# Designing a nanobody against FbpA

The target is the Fur-regulated basic protein FbpA from Terribacillus.

Target sequence: MSVQAAVSLTPEQIKARKERRKVLIEELNRFGVTWYGDRPVKDLSLAELEHLNIRERGYQAKIYTRKMREEEEFGY

Starting nanobody, numbered sequentially along the chain: EVQLVESGGGLVQPGGSLRLSCAASGFTFSDYAIAWFRQAPGKEREGVSGIRSGSGNIYYADSVKGRFTISSDNAKNTVYLQMNSLRPEDTAVYYCARAKDPGVFDPDPSYFGYWGKGTLVTVSS

A model of the two together, with the target as the first chain:
Amino acid sequence: MSVQAAVSLTPEQIKARKERRKVLIEELNRFGVTWYGDRPVKDLSLAELEHLNIRERGYQAKIYTRKMREEEEFGY
Amino acid sequence: EVQLVESGGGLVQPGGSLRLSCAASGFTFSDYAIAWFRQAPGKEREGVSGIRSGSGNIYYADSVKGRFTISSDNAKNTVYLQMNSLRPEDTAVYYCARAKDPGVFDPDPSYFGYWGKGTLVTVSS
């Protein structure tokens, strides 16, 4: 790929970005997270979805970890 | 026991302001979305604004964006709704609600399982 072509997206790159957006939105929806700021997550840019997904995974992991410790402490 | 107690409703003239409070207890405050819904006579209950304090996630309905501000005081387990530039169509009973499940963030009322009794806001000349 030439330097000129590396600045513009190929049809394959455009398709990959659309699929990546779909996956990220689906992952957020699995958490029940459908909004970010004043917009639905389906309206976010790919960059916004990548950042939100990273943050959300960290937050959800903290909740999960606390629930697991509570179960151990109370003998579930 | 999960409890949500709203306060701050009242009668105000168009263009005025009110601040609603929702005092929460009985759950880990930072894990759950807490939201304001409103219901006017003859209308369906609709989402107004919500916050998940542990992550800073916030939403606003289009009809209130730029006029209402949601915030929380995590030390007091309290969510606030600052309502500015009030209009007659903002007249409703305002309810504070908590999501059924931790980590969920969705404005649809079906995701909320705990509701306060409501506080009346009347905007009239």

All structures and outcomes here are computed rather than measured, with each effect inferred by comparing predicted interfaces.

## Trial 1: S55F/I58T/Y59F

All three mutations lie in the binder's CDR2. Ser55 rests against the target's Tyr59, Ile58 forms a backbone-to-backbone hydrogen bond with the target's Gly37, and the binder's own Tyr59 lies against the target's Trp35.

If the binder is edited by S55F/I58T/Y59F, it is predicted to bind more strongly. Phe55 spreads across the target's Leu52, Arg55, Glu56 and Tyr59, and its backbone hydrogen-bonds to Arg55. Thr58 and Phe59 only graze Gly37, while the binder's Asn57 gains contact with the target's Tyr36. The broad ring at position 55 is a plausible source of the gain, but this trial cannot separate the mutations. The variant becomes the parent sequence.

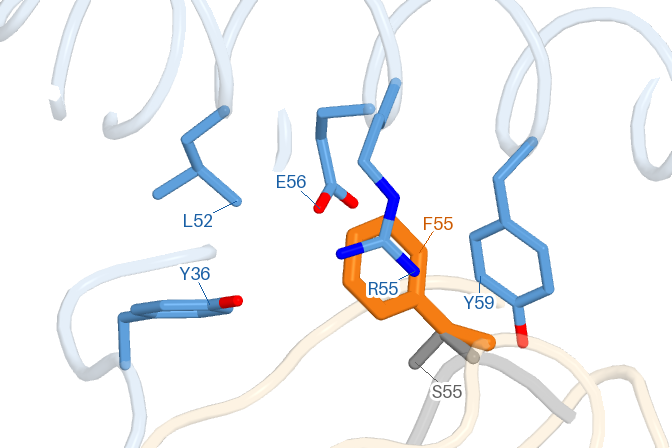
S55F beside the target's Leu52, Arg55, Glu56 and Tyr59, with the old side chain in gray, the new one in orange and target residues in blue. Dashes in these pictures mark polar contacts in a single prediction; the text counts only contacts that most of the models share.

## Trial 2: G103K

Gly103, in the binder's CDR3, hydrogen-bonds through its backbone to the target's Gln60. The mutation adds a long, positively charged side chain.

Bearing G103K, the binder is predicted to bind far less strongly, and it cannot be placed reliably on the target. Glycine fits tight spaces and adopts backbone angles that other residues resist, so the loop may need either property to approach Gln60. The parent sequence stays.

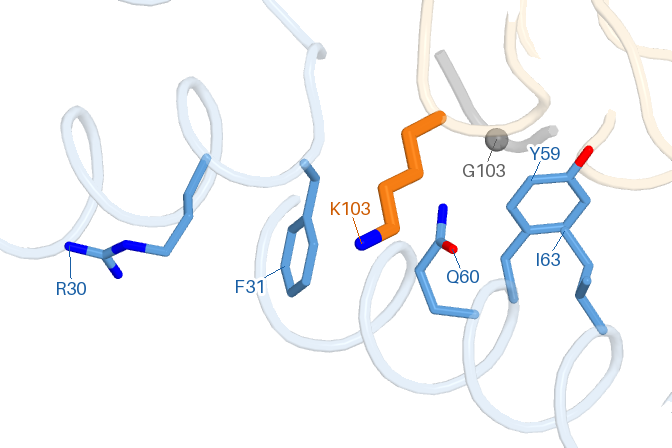
G103K with the target's Phe31, Tyr59, Gln60 and Ile63.

## Trial 3: V104A

The binder's Val104, also in CDR3, sits against Gly32 in a target loop. Alanine trims its branched side chain to a methyl group.

Incorporating V104A is expected to boost affinity. Ala104 keeps the contact with Gly32, and the neighboring Phe105 gains a backbone-to-backbone hydrogen bond with the target's Trp35. The smaller residue probably lets the two backbones line up more closely. V104A joins the parent sequence.

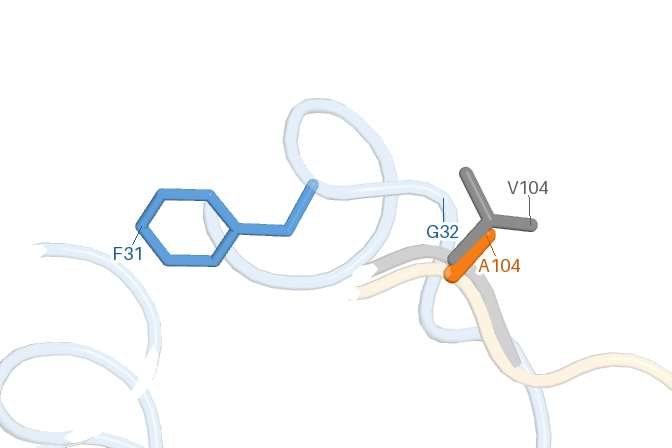
V104A with the target's Phe31 and Gly32.

## Trial 4: F105L

The binder's Phe105 pairs its backbone with those of the target's Gly32, Thr34 and Trp35, and also nestles against Trp35. Leucine keeps this CDR3 position hydrophobic but removes the ring.

For F105L, the predicted call is far worse, with no dependable binding arrangement. Leucine could in principle make the same backbone hydrogen bonds, so the side chain seems to matter. The flat ring may hold this stretch of CDR3 in register with the target loop. The parent sequence keeps Phe105.

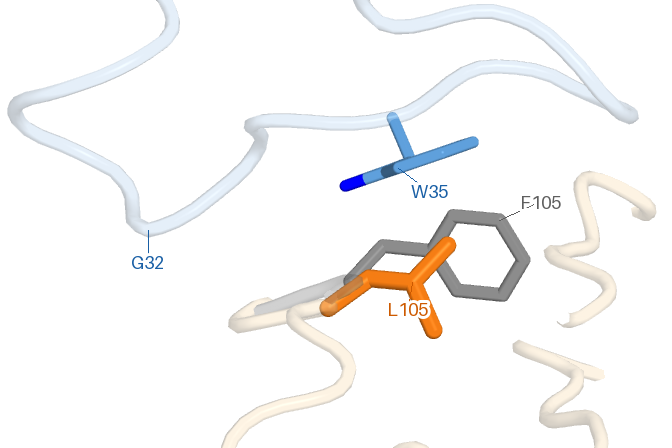
F105L with the target's Gly32 and Trp35.

## Trial 5: D31P

In CDR1, the binder's Asp31 hydrogen-bonds through its backbone to the target's Tyr59, leans on Ile63 and Arg66, and forms a salt bridge with Arg66.

If the binder carries D31P, it is expected to bind far less strongly, and its position on the target becomes uncertain. Proline has no charge to offer Arg66, and its ring restricts the backbone. Losing the salt bridge is a likely cause, perhaps compounded by a change in loop shape. The mutation is not kept.

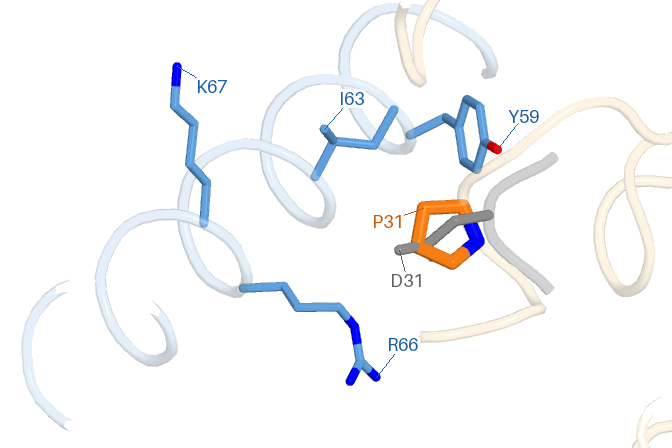
D31P with the target's Tyr59, Ile63, Arg66 and Lys67.

## Trial 6: F59V/F105M/Y111Q

This trial replaces three aromatic residues of the binder. Phe59 in CDR2 now lies against the target's Trp35, as does Phe105, whose backbone also pairs with the target loop. Tyr111 in CDR3 only brushes the target's Gly32 and Thr34.

With F59V/F105M/Y111Q, modelled binding is far weaker, and no convincing complex emerges. Taking both phenylalanines away from Trp35 is a reasonable explanation, consistent with F105L, although no single mutation can be blamed. The parent sequence is unchanged.

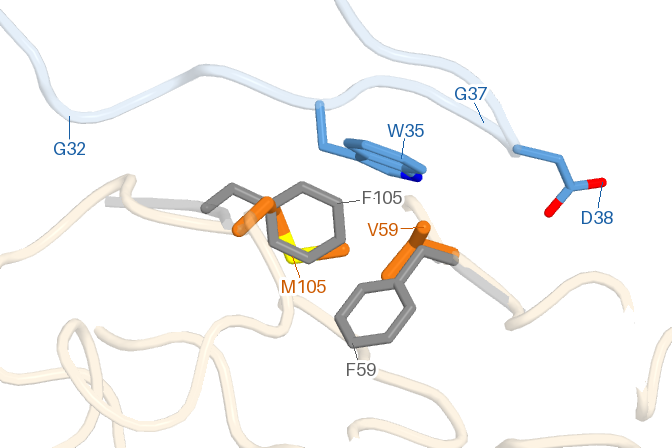
F105M and F59V, laid onto the parent sequence's pose, with the target's Gly32, Trp35, Gly37 and Asp38.

## Trial 7: G54F

The binder's Gly54, next to Phe55 in CDR2, makes only glancing contact with the target's Tyr59. The mutation places a ring there.

Incorporating G54F is predicted to reduce affinity sharply. Phe54 does reach Tyr59, but Phe55 loses its contacts with the target's Leu52 and Glu56 and its backbone hydrogen bond to Arg55. The binder's Arg52 also ends up near the target's Arg55, bringing positive charges together. The new contact apparently comes at the price of displacing the loop, and Gly54 stays.

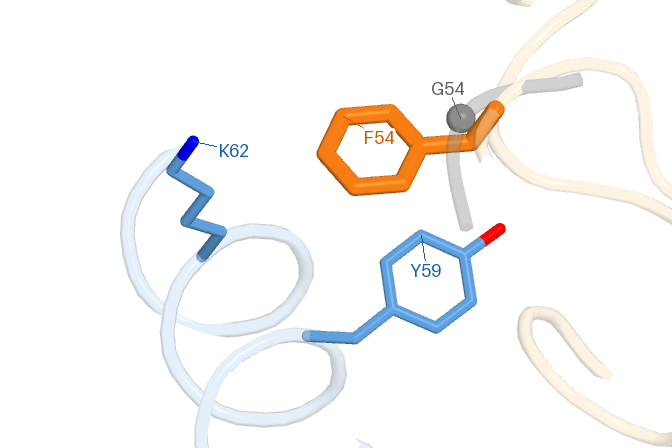
G54F with the target's Tyr59 and Lys62.

## Trial 8: G103Y

The binder's Gly103, whose backbone hydrogen-bonds to the target's Gln60, now receives an uncharged aromatic side chain.

The computed call on G103Y is far worse, and the binder finds no well-defined place on the target. Lysine and tyrosine differ greatly in chemistry yet fare alike, which points to bulk or lost backbone freedom more than to charge. The parent sequence keeps its glycine.

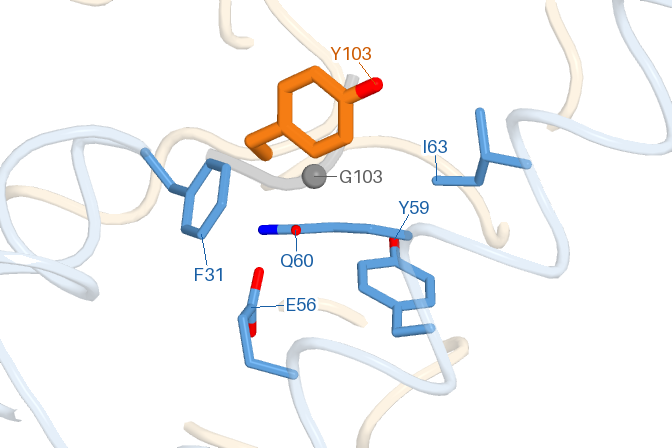
G103Y with the target's Phe31, Glu56, Tyr59, Gln60 and Ile63.

## Trial 9: P102N

Pro102, in the binder's CDR3, rests on Ile63 and Lys67 of the target helix. Asparagine is more polar and more flexible.

If the binder is edited by P102N, it is predicted to bind less strongly. Asn102 still touches Ile63 but no longer Lys67. Elsewhere, Gly103 loses its hydrogen bond to the target's Gln60, Ala104 leaves the target's Gly32, and Arg52 no longer lies against the target's Tyr59. These scattered losses suggest that proline holds the loop in shape for its neighbors. Pro102 is retained.

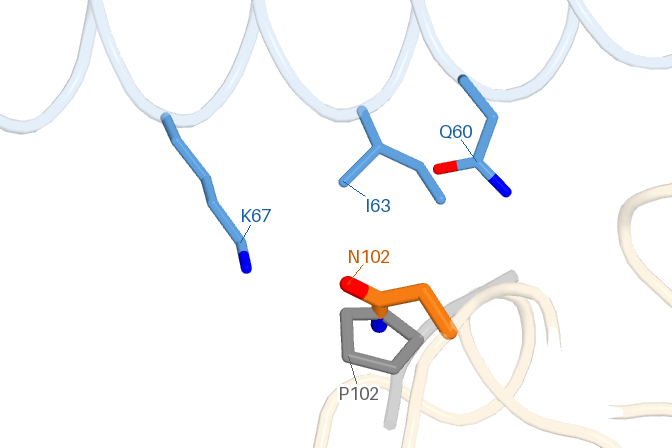
P102N with the target's Gln60, Ile63 and Lys67.

## Trial 10: D31W

The binder's Asp31 contacts the target's Tyr59 and Ile63 and pairs its charge with Arg66. Tryptophan offers a large, neutral surface instead.

Bearing D31W, the binder is expected to bind far less strongly, with no trustworthy placement on the target. Tryptophan does not restrict the backbone as proline does, but both remove the negative charge. This strengthens the inference that the site favors a compact acid facing Arg66. The parent sequence stands.

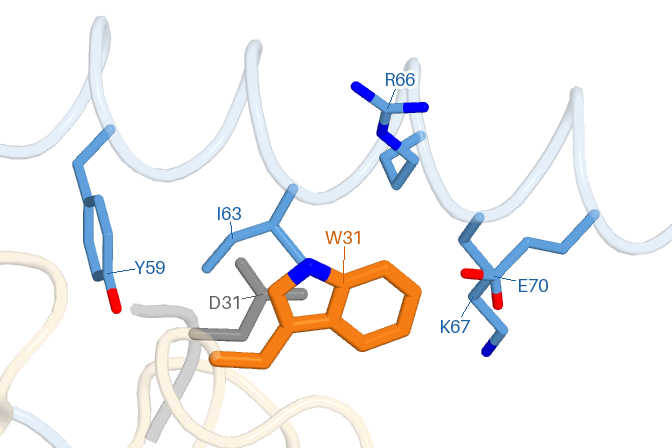
D31W with the target's Tyr59, Ile63, Arg66, Lys67 and Glu70.

## Trial 11: Y32D/G54V/N57S

In the binder's CDR1, Tyr32 hydrogen-bonds to the target's Lys67. In CDR2, Gly54 skims the target's Tyr59, and Asn57 sits against the target's Tyr36.

Incorporating Y32D/G54V/N57S is predicted to reduce affinity greatly, leaving the geometry of the complex unresolved. Valine may disturb the loop at position 54, as phenylalanine appears to, and the shorter residues at 32 and 57 may fall short of their partners. These effects cannot be separated, and none of the mutations is carried forward.

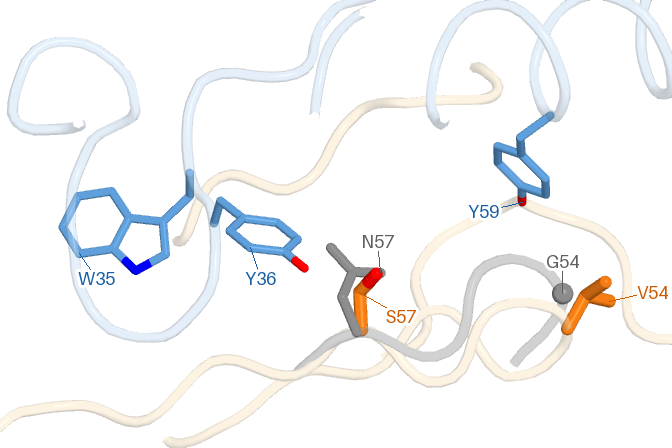
N57S and G54V, laid onto the parent sequence's pose, with the target's Trp35, Tyr36 and Tyr59.

## Trial 12: G54H

The binder's Gly54, at the edge of the target's Tyr59, becomes histidine, a smaller and more polar ring than phenylalanine.

For G54H, the prediction is far worse binding. His54 meets Tyr59, but Phe55 again loses its contact with the target's Leu52 and its backbone hydrogen bond to Arg55. The binder's Arg52 again approaches the target's Arg55, and Thr28 in CDR1 loses contact with the target's Arg66. Such similar disruption by different rings suggests that the loop needs glycine to seat Phe55. The parent sequence is unchanged.

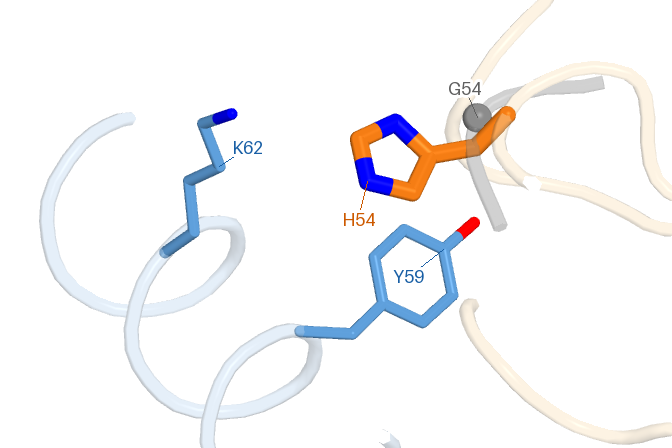
G54H with the target's Tyr59 and Lys62.

## Trial 13: F55S

The binder's Phe55 covers the target's Leu52, Arg55, Glu56 and Tyr59, with a backbone hydrogen bond to Arg55. This mutation restores the starting serine.

If the binder reverts by F55S, it is expected to bind less strongly. Ser55 touches only Tyr59. The binder's Asn57 gains a hydrogen bond to the target's Glu56, and Phe105 gains contact with the target's Val33, but these evidently do not compensate. This trial isolates a benefit from Phe55, probably because its ring covers leucine, tyrosine and the nonpolar stems of the charged residues. Phe55 stays.

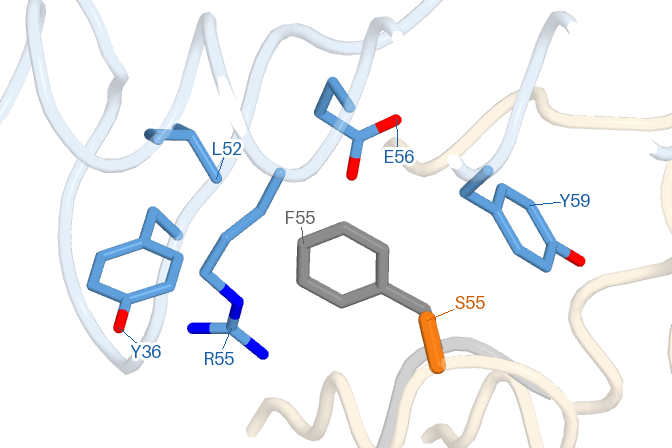
F55S with the target's Leu52, Arg55, Glu56 and Tyr59.

## Trial 14: D31Y/G54F/F55L

These mutations replace the binder's Asp31, which forms the salt bridge with the target's Arg66; Gly54, which grazes the target's Tyr59; and Phe55, which spans the helix from Leu52 to Tyr59.

With D31Y/G54F/F55L, the binder is predicted to bind far less strongly and has no reliable docked position. G54F is costly alone, and D31Y removes the same charge as the other mutations at 31. We therefore learn little about leucine at 55, and the parent sequence remains.

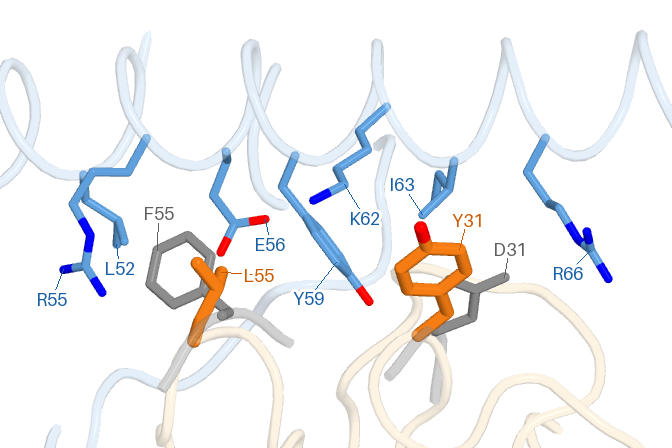
F55L and D31Y with the target's Leu52, Arg55, Glu56, Tyr59, Ile63 and Arg66.

## Trial 15: Y111T

Tyr111, in the binder's CDR3, makes only fleeting contact with the target's Gly32 and Thr34. Threonine keeps a hydroxyl group on a much smaller side chain.

Incorporating Y111T is predicted to boost affinity. Thr111 has no persistent contact with the target, so the contacts do not explain the gain. An indirect effect on the shape of CDR3 is possible. Y111T enters the parent sequence.

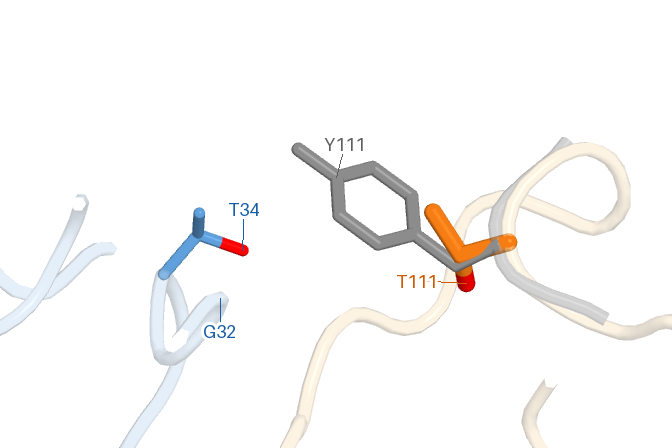
Y111T with the target's Gly32 and Thr34.

## Trial 16: F105L

F105L is now tested in the parent sequence containing Thr111. The binder's Phe105 still lies against the target's Trp35 and pairs its backbone with Gly32, Thr34 and Trp35.

The predicted call on F105L is again far worse, with no credible arrangement of the complex. The same result in both backgrounds suggests that hydrophobicity alone is insufficient here and that the ring's size or shape matters. Phe105 is retained.

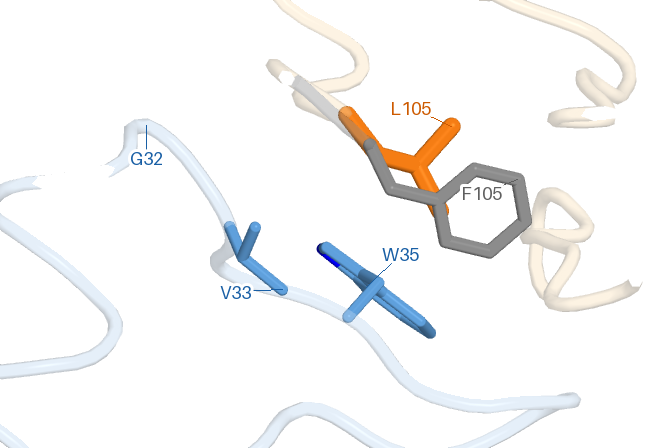
F105L with the target's Gly32, Val33 and Trp35.

## Trial 17: R52I

Arg52, in the binder's CDR2, forms a salt bridge with the target's Glu56 and lies along the target's Tyr59. Isoleucine is shorter and uncharged.

If the binder is edited by R52I, it is predicted to bind far less strongly. Ile52 keeps the contact with Tyr59 but cannot form the salt bridge. The binder's Asn57 gains hydrogen bonds to the backbone of the target's Trp35 and Gly37, and Thr58 pairs its backbone with Gly37. Meanwhile, the binder's Tyr60 and Gly103 lose their backbone hydrogen bonds to the target's Asp38 and Gln60, respectively. The interface seems to shift without its charged anchor, and Arg52 stays.

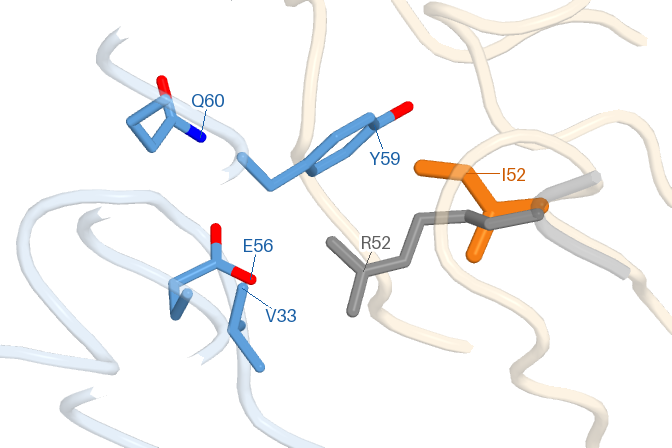
R52I with the target's Val33, Glu56, Tyr59 and Gln60.

## The resulting design

The best design overall carries S55F/I58T/Y59F/V104A/Y111T. Its predicted binding is far better than that of the starting nanobody, and its interface is modelled with confidence.

Final sequence: EVQLVESGGGLVQPGGSLRLSCAASGFTFSDYAIAWFRQAPGKEREGVSGIRSGFGNTFYADSVKGRFTISSDNAKNTVYLQMNSLRPEDTAVYYCARAKDPGAFDPDPSTFGYWGKGTLVTVSS

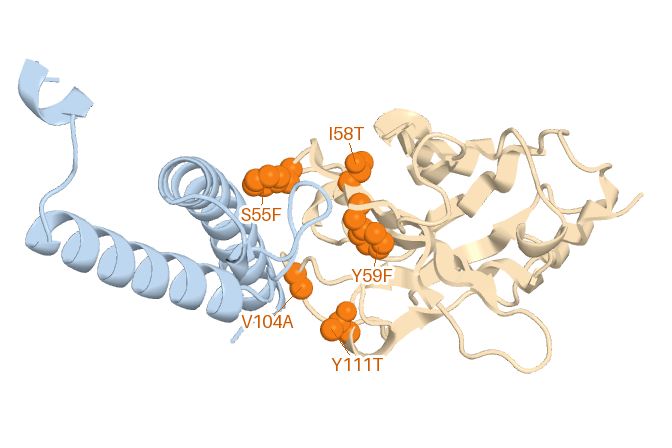
The whole final complex, with the target in pale blue, the binder in pale orange and the side chains that differ from the start as orange spheres.

## What FbpA wants from a binder

Along the target helix, the predictions favor complementary charges and well-placed nonpolar surface. The binder's Asp31 supplies an acid for Arg66, and Arg52 supplies a base for Glu56. Phe55 provides a broad ring over the target's Leu52, Arg55, Glu56 and Tyr59, while the rigid Pro102 rests on Ile63 and Lys67.

At the target loop from Gly32 to Trp35, they favor close backbone pairing, with a small residue at binder position 104 and phenylalanine at 105. The binder's Phe59 and Pro107 also touch Trp35, and Asp106 hydrogen-bonds to Thr34, though none is tested alone. Threonine is preferred to tyrosine at binder position 111, for reasons that remain unclear.

The predictions argue against adding side chains at the binder's Gly54 or Gly103, removing the charges at 31 or 52, loosening the loop at 102, or giving up the rings at 55 and 105. They favor a new contact only when the surrounding loop can keep its existing hold on the target.